The starting design is a 125-residue nanobody that sits against the strands and adjoining loops of its target, a cupin type-2 domain-containing protein from Burkholderiaceae. All structures and binding effects described here are computed, not measured.

Target sequence: MSELAIDKPGFFKKDELPTQVNQAQMVQQLLTGRNGMVVWSKIKAGTFTAAHTHHNEQITWVISGRMDFRLGDEKRTCVAGDLLLIPGNVEHEVLYVDECEIIEFFTPPRLDLFPAAAHSVFGI

Starting nanobody: QVQLVESGGGLVQAGGSLRLSCAASGRTSSIKAMGWFRQAPGKEREFVAAIFWSGGSTYYADSVKGRFTISRDNAKNTVYLQMNSLKPEDTAVYYCAANKKSTGVVGSPEIYNYWGQGTQVTVSS

The two are predicted to dock like this:
């Protein structure tokens, strides 16, 4: 088991975190500890994520823009200042109507957001 | 597979209205979104509007916002494009498209797996 960066206390600036682009073309910066993760995302207008689930509990904080979000059986247009709680395995989907910025929290960390080479710090 | 059949095109004077229909058949249960693109001669295919199957959210190109409305009829597996206040610049072949991908940018033609044959819309001055 390695005590690499995720187990050491530290101070960070968002803009100094590594930037990645996911398959939805979202520009993301992330910081993970062993038990929790935060993701900052900049998202083009018209981006969508179709209905899906994951075991990770998710909290999404809308910083800017407008998105149409379905959470289980409920739908809402979300705007800056809105927060969403998505318990594990609850189906959700989203259409980003405008260019959006969001901050998302996951517990446990979303390993699928990391290159496979980084997974070893989680004991895998 | 999915087959898409457009109808409702035609000739209309500027300021007029048309309603396009797109009927989907085949293995439609995996469709995530349906939408419309258009192509004028010598131009690239341009996104017009899309509607998402599960949540019903809609998305429009800036050039048509406020004039065009996309809708769907669940019972008929059909998507409609109501086109109001038509302009000569709206003249094009209109294509229906369906997307099965789990994520992407809805206005990008490369995410659409299935396309109809197109229907001509001509707006005269």
């Amino acid at each position: 088991m390695s005590e690499l960066a995720i187990d050491k206390p530290g101070f960070f600036k968002k803009d100094e975190l590594p930037t990645q682009v996911n398959q939805a073309q979202m520009v993301q910066q992330l910081l993970t500890g062993r038990n929790g993760m935060v993701v900052w995302s900049k998202i083009k207008a018209g981006t969508f994520t179709a209905a899906h689930t994951h075991h990770n509990e998710q909290i999404t904080w809308v910083i800017s823009g407008r998105m149409d979000f379905r959470l289980g059986d409920e739908k809402r247009t979300c705007v800056a200042g809105d927060l969403l709680l998505i318990p594990g395995n609850v189906e959700h989907e989203v259409l980003y109507v405008d260019e959006c910025e969001i901050i998302e929290f996951f517990t446990p960390p979303r390993l699928d957001l990391f290159p496979a080479a980084a997974h070893s710090v989680f004991g895998i | 597979q999915v087959q898409l059949v457009e109808s409702g095109g035609g000739l209309v004077q500027a300021g007029g209205s048309l309603r396009l229909s797109c009927a989907a058949s085949g293995r439609t249960s995996s469709i995530k979104a349906m939408g419309w693109f258009r192509q004028a001669p010598g131009k690239e295919r341009e996104f017009v509007a899309a509607i998402f199957w599960s949540g019903g959210s809609t998305y429009y190109a800036d050039s048509v916002k406020g004039r065009f409305t996309i809708s769907r009829d669940n019972a008929k597996n059909t998507v409609y494009l109501q086109m109001n206040s038509l302009k000569p610049e709206d003249t094009a072949v209109y294509y229906c498209a369906a997307n099965k991908k789990s994520t992407g940018v809805v206005g990008s033609p490369e995410i659409y797996n299935y396309w109809g044959q197109g229907t001509q819309v001509t707006v005269s001055s």

Numbering is sequential along each chain and follows no antibody scheme. The binder's CDR3 loop runs alongside a target strand, with S102, G104 and V106 making backbone-to-backbone hydrogen bonds to target A50, F48 and G46, respectively. Binder T103 rests on target A24 and hydrogen-bonds to the F48 backbone, while binder I111 lies against the F48 side chain.

In CDR2, F52 touches target F48 and L95, S57 touches target D68 and L95, and Y59 covers target G46. Binder S54 hydrogen-bonds to target R70 and E93, and the binder's G55 backbone to target K75. From CDR1, K32 leans on target A50.

## Mutant 1: position 102

S to K at position 102 is predicted to be tolerated. Lysine keeps the backbone hydrogen bond to target A50 and adds no contact of its own, although binder G55 gains a bond to target E93. A main-chain interaction can survive a very different side chain, which probably explains the indifference. The starting design remains the running best.

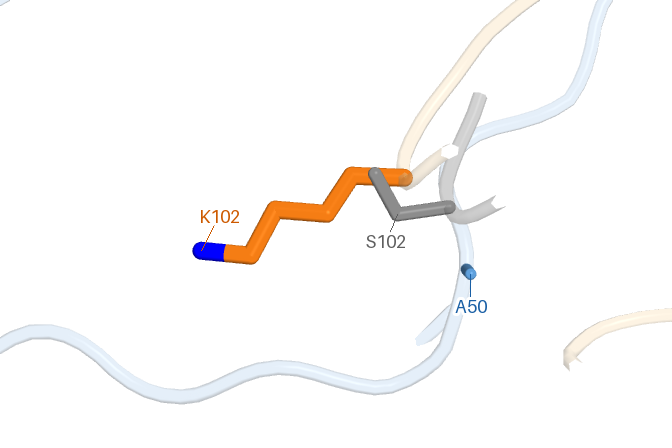
S to K at position 102 beside target A50, with the old side chain gray, the new one orange and target residues blue. The close-ups each come from a single predicted structure, whose polar contacts are dashed; the text follows the consensus of the predictions, so the two can differ.

## Mutant 2: position 57

With S to I at position 57, predicted binding is improved. Isoleucine retains serine's contacts with target D68 and L95 and also reaches E93, and the binder's G55 backbone gains a hydrogen bond to E93. The larger, nonpolar side chain plausibly covers L95 and the carbon portions of the acidic residues more fully. This mutant becomes the running best.

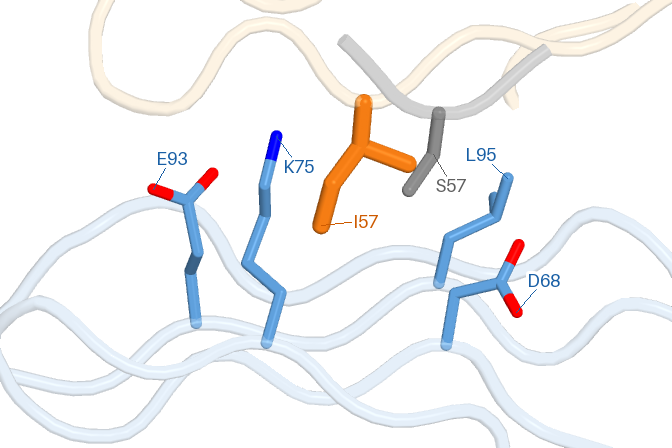
S to I at position 57, with target D68, K75, E93 and L95.

## Mutant 3: position 59

Y to F at position 59 is predicted to be damaging. Both rings lie against target G46, L95 and V97, so the contacts do not explain the cost of removing the hydroxyl. Tyrosine stays.

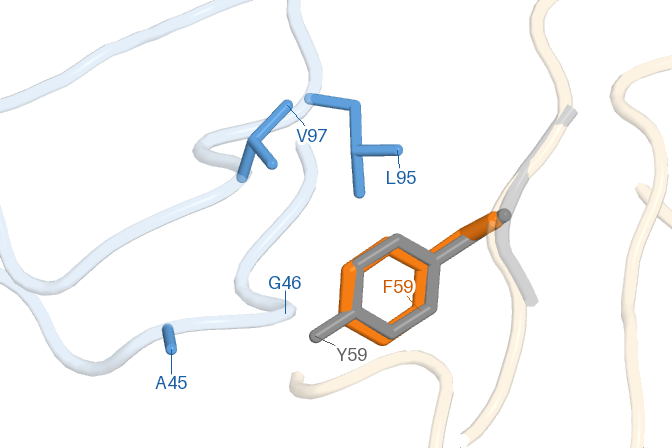
Y to F at position 59, with target A45, G46, L95 and V97.

## Mutant 4: positions 32, 55 and 102

Predicted binding is greatly reduced by K to L at position 32, G to K at position 55 and S to W at position 102 together. The binder shifts on the target. Its L32 and W102 meet target F48, and its K55 forms a salt bridge with target D68 in place of glycine's bonds to K75 and E93.

Binder Y59 and T103 also find new contacts, but I57 loses all three of its partners. The gains apparently fail to repay the disturbance of CDR2, though no single substitution can be blamed. None is kept.

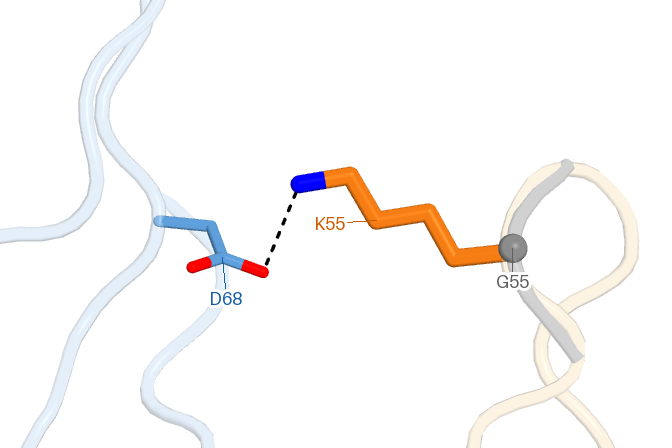
G to K at position 55 near target D68, with the old binder laid onto the new pose.

## Mutant 5: position 52

F to W at position 52 reduces predicted binding. In the running best, phenylalanine touches only target F48. Tryptophan reaches L95 as well, and binder S54 gains a bond to target E93, but binder V106 loses its contact with F48. The larger ring may crowd a space shared with CDR3, and it is not adopted.

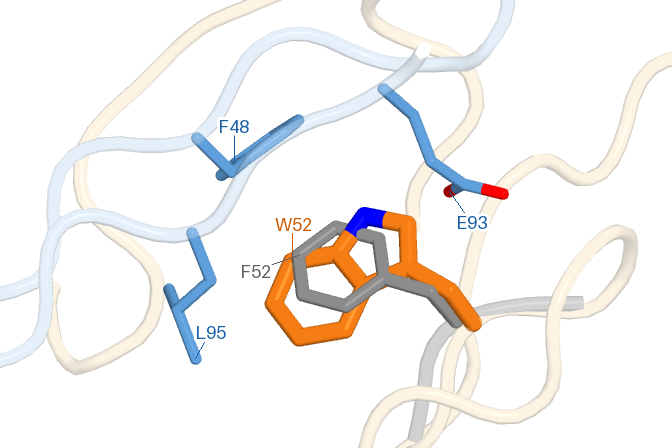
F to W at position 52, with target F48, E93 and L95.

## Mutant 6: position 58

T to Y at position 58 is predicted to be damaging. Threonine only grazes target L95, and tyrosine merely adds glancing contact with D68 and K75. Binder F52, S54 and G56 gain interactions, but G55 loses both backbone bonds and V106 leaves target F48. The ring seems to rearrange its neighbours without finding a seat of its own, so threonine stays.

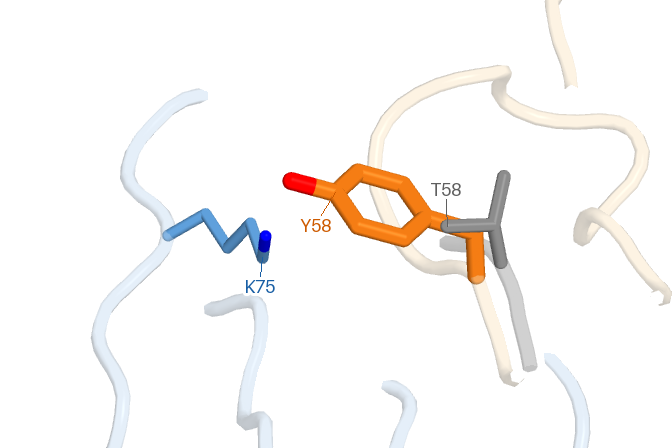
T to Y at position 58, near target K75.

## Mutant 7: position 57

Predicted binding is reduced by I to V at position 57. One carbon shorter, valine holds target L95 but no longer reaches D68 or E93, and a new bond from binder S54 to E93 does not compensate. With serine also inferior here, isoleucine's combination of reach and nonpolar surface appears to matter. The running best keeps I57.

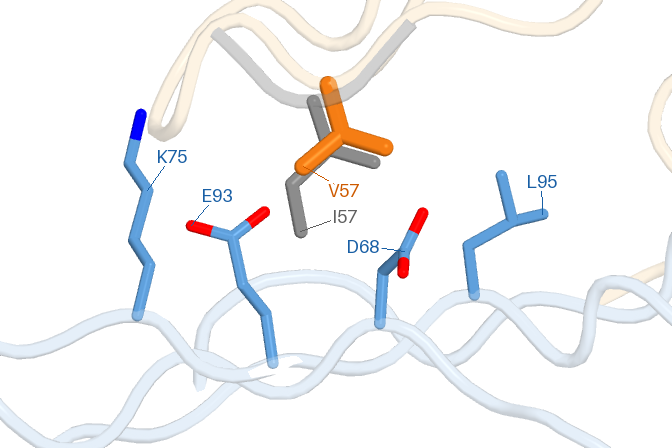
I to V at position 57, with target D68, K75, E93 and L95.

## Mutant 8: positions 52, 55 and 59

The combination of F to L at position 52, G to S at position 55 and Y to W at position 59 is predicted to be advantageous. Leucine touches target E93 and L95 in addition to F48. Serine keeps glycine's backbone bonds to target K75 and E93, adds a side-chain bond to E93 and rests against R70. Tryptophan stays on target G46 and L95 while exchanging V97 for A45.

Binder I57 gives up target E93, and binder V105 eases away from target G46. CDR2 seems to fit better overall, but this mutant alone cannot divide the credit. All three substitutions enter the running best.

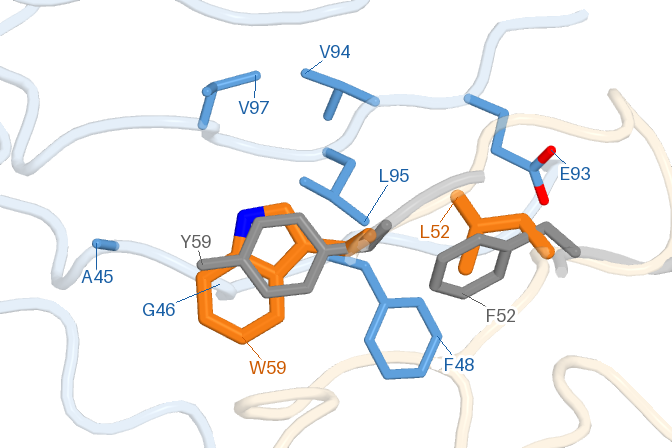
Y to W at position 59 and F to L at position 52, with target A45, G46, F48, E93, V94, L95 and V97.

## Mutant 9: position 104

G to Y at position 104 is predicted to be severely damaging. Glycine pairs its backbone with that of target F48, whereas the tyrosine mutant cannot be placed reliably on the target. Such a close approach of two main chains probably leaves no room for a large ring. Glycine is retained.

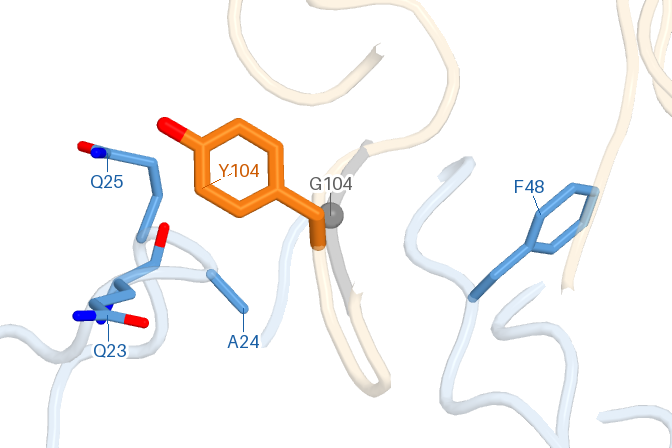
G to Y at position 104, with target Q23, A24, Q25 and F48.

## Mutant 10: position 104

With G to N at position 104, predicted binding is reduced. Asparagine preserves the backbone bond to target F48, but neighbouring binder T103 loses its own bond to that residue and picks up contact with target T49. Even a medium-sized side chain may strain this stretch of CDR3. The running best stands.

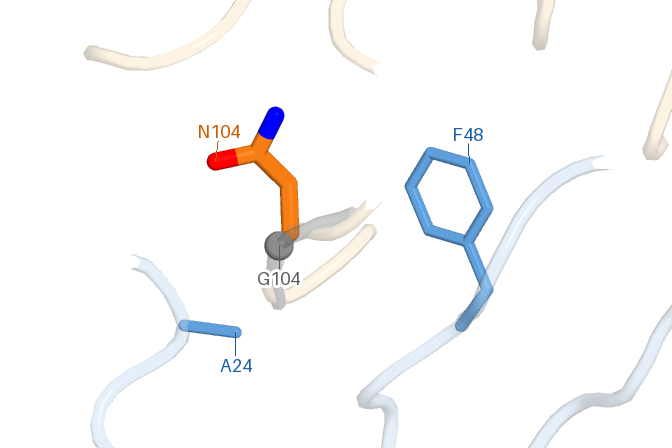
G to N at position 104, with target A24 and F48.

## Mutant 11: positions 99, 103 and 106

Three CDR3 substitutions, N to M at position 99, T to N at position 103 and V to T at position 106, together reduce predicted binding. Methionine makes fuller contact with target F48, but binder I111 loses it. Binder N103 touches target A24 and T49 without threonine's bond to the F48 backbone. Binder T106 adds a hydrogen bond to the target's G46 backbone but gives up valine's snug fit there. These exchanges, whose separate effects are unknown, are all discarded.

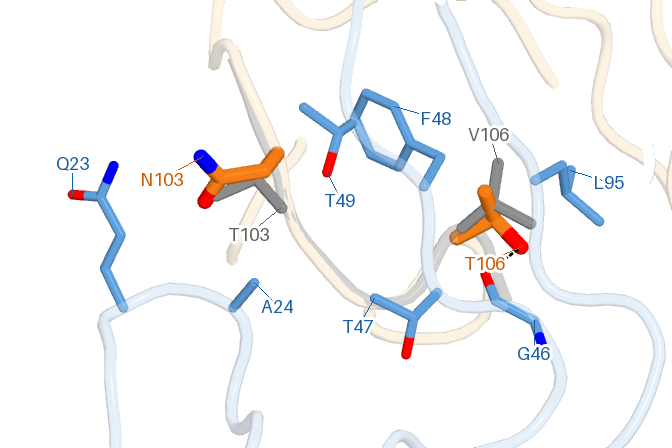
T to N at position 103 and V to T at position 106, with target Q23, A24, G46, T47, F48, T49 and L95.

## Mutant 12: positions 99, 104 and 106

N to M at position 99, G to L at position 104 and V to I at position 106 are jointly predicted to be highly damaging. No dependable binding arrangement emerges to replace the pairing with target G46 and F48. Leucine at 104 is a reasonable suspect, given the results for tyrosine and asparagine, but it is not tested alone. Nothing is carried forward.

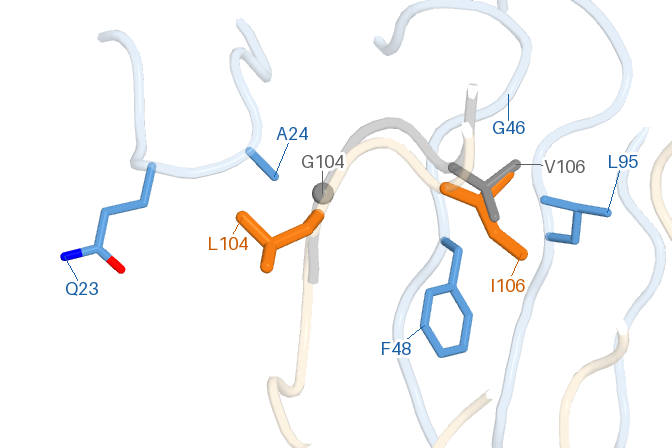
V to I at position 106 and G to L at position 104, with target Q23, A24, G46, F48 and L95.

## Mutant 13: positions 59, 104 and 111

After W to S at position 59, G to A at position 104 and I to L at position 111, predicted binding is essentially unchanged. Serine only brushes target L95, and leucine has no stable partner. Alanine keeps the backbone bond to target F48 and also nestles against that residue.

Binder A33, V105 and V106 gain contacts, while L52 leaves target L95 and T103 loses its bond to target F48. Gains and losses may cancel. A methyl group evidently fits at 104 in this setting, but the running best is not replaced.

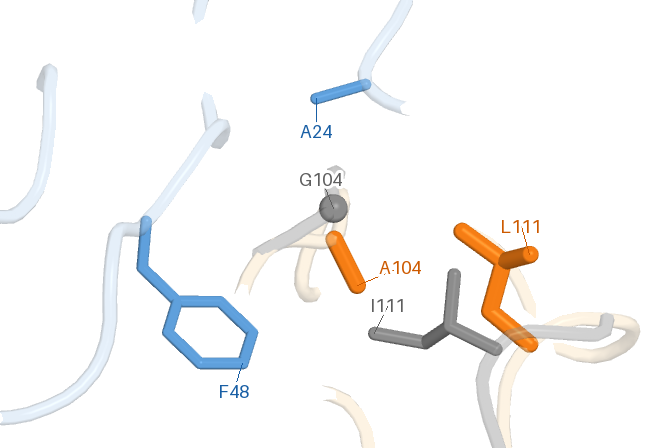
G to A at position 104 and I to L at position 111, with target A24 and F48.

## Mutant 14: position 55

S to T at position 55 greatly reduces predicted binding. Threonine touches target R70 and E93 and keeps the backbone bond to K75, but loses both of serine's hydrogen bonds to E93. Binder S54 switches from target R70 to E93, and binder L52 comes away from target E93 and L95. The extra branch probably cannot fit without disrupting this polar network. Serine stays.

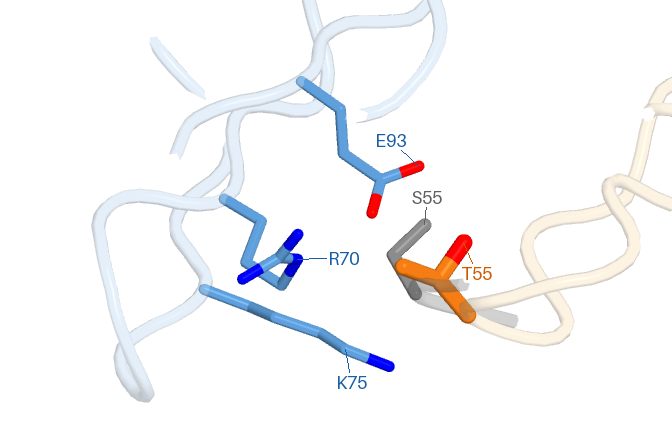
S to T at position 55, with target R70, K75 and E93.

## Mutant 15: positions 55, 59 and 105

Predicted binding is sharply reduced with S to W at position 55, W to G at position 59 and V to D at position 105, and the binder's placement becomes uncertain. The mutant puts bulk beside target R70 and E93, removes the ring covering A45 and G46, and introduces a charge where valine skimmed target K44 through T47. Any of these could contribute, and none is retained.

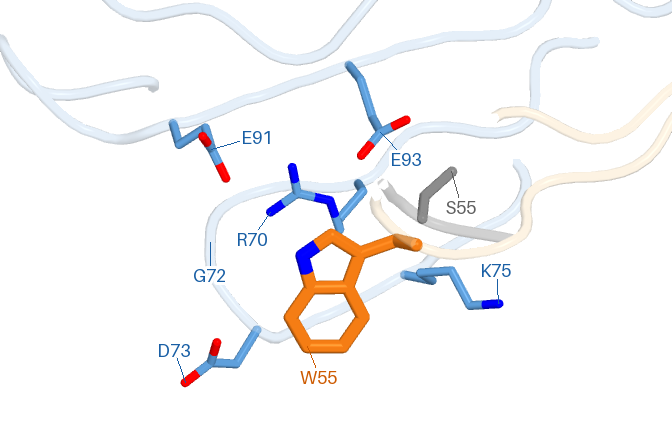
S to W at position 55, with target R70, G72, D73, K75, E91 and E93.

## Mutant 16: positions 52, 104 and 111

L to V at position 52, G to D at position 104 and I to T at position 111 are predicted to be very damaging as a set. All three original residues engage target F48, and the mutant has no trustworthy modelled position. Shortening two nonpolar side chains while adding a charge plausibly spoils the ring's surroundings. The running best is unaltered.

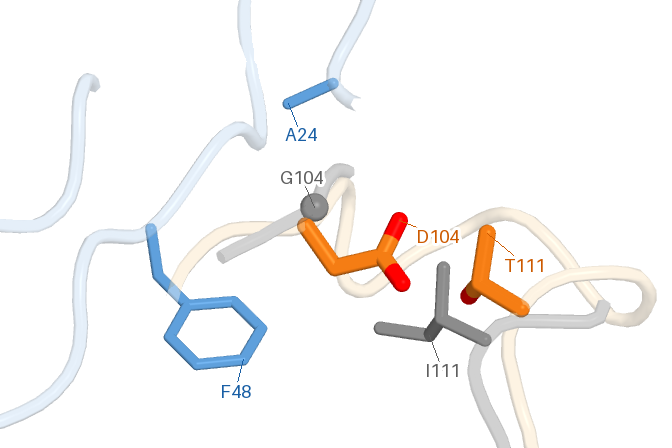
G to D at position 104 and I to T at position 111, with target A24 and F48.

## Mutant 17: positions 52, 57 and 102

Combining L to I at position 52, I to S at position 57 and S to V at position 102 reduces predicted binding. Binder I52 touches only target F48, S57 only target L95, and V102 preserves the backbone bond to target A50. Binder S54 and T103 find new hydrogen bonds, but S54 and S55 both lose target R70, and W59 leaves target L95. Thinner CDR2 contact is the likely cause, consistent with the earlier preference for I57. The set is dropped.

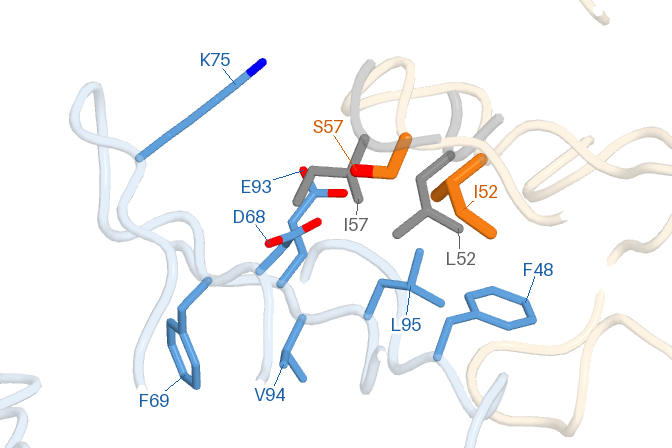
I to S at position 57 and L to I at position 52, with target F48, D68, F69, K75, E93, V94 and L95.

## Mutant 18: position 55

Reverting S to G at position 55 is predicted to be damaging. The backbone bonds to target K75 and E93 survive, but the side-chain bond to E93 and the contact with R70 disappear. Binder L52, S54 and W59 each lose a contact, while I57 and V105 each regain one. This isolates a contribution from serine, which appears both to bond directly and to position its neighbours, and it stays.

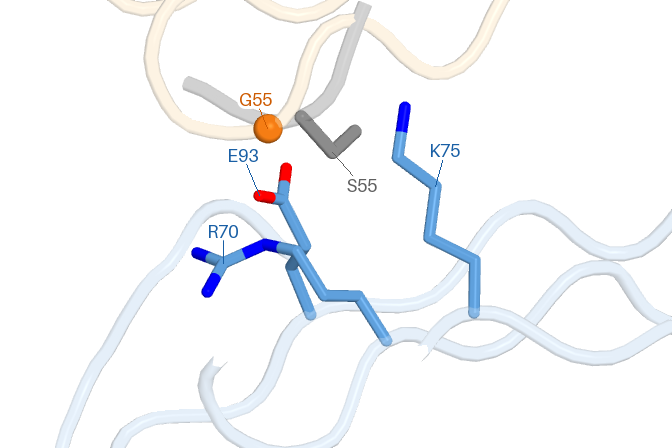
S to G at position 55, with target R70, K75 and E93.

## What the target asks of a binder

The best design overall is mutant 8, whose predicted binding is greatly improved over the start, with a confidently modelled interface. Its four substitutions all lie in CDR2: F to L at position 52, G to S at position 55, S to I at position 57 and Y to W at position 59.

Final nanobody: QVQLVESGGGLVQAGGSLRLSCAASGRTSSIKAMGWFRQAPGKEREFVAAILWSSGITWYADSVKGRFTISRDNAKNTVYLQMNSLKPEDTAVYYCAANKKSTGVVGSPEIYNYWGQGTQVTVSS

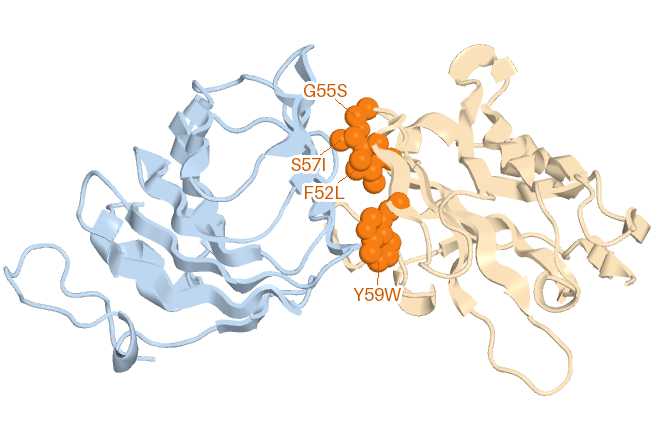
The whole final complex, with the target pale blue, the binder pale orange and side chains that differ from the start as orange spheres.

The predictions favor a CDR3 whose backbone pairs with target G46, F48 and A50 through binder positions 106, 104 and 102. Position 104 should stay very small: glycine, or possibly alanine, which is tolerated in one combination. Position 102 accepts lysine as well as serine. Binder T103, V106 and I111 surround target F48, although their individual importance is untested.

In CDR2, the predictions favor isoleucine at 57, spanning target D68 and L95, and serine at 55, small and polar among target R70, K75 and E93. Leucine at 52 and tryptophan at 59 complete the nonpolar cover over target F48, L95 and G46, though neither is shown to help alone.

The computed results argue against bulk at 104, threonine at 55, shorter side chains at 57, tryptophan at 52, tyrosine at 58 and phenylalanine at 59. They also warn that a new contact, even a salt bridge, may be worth little if neighbouring residues lose theirs.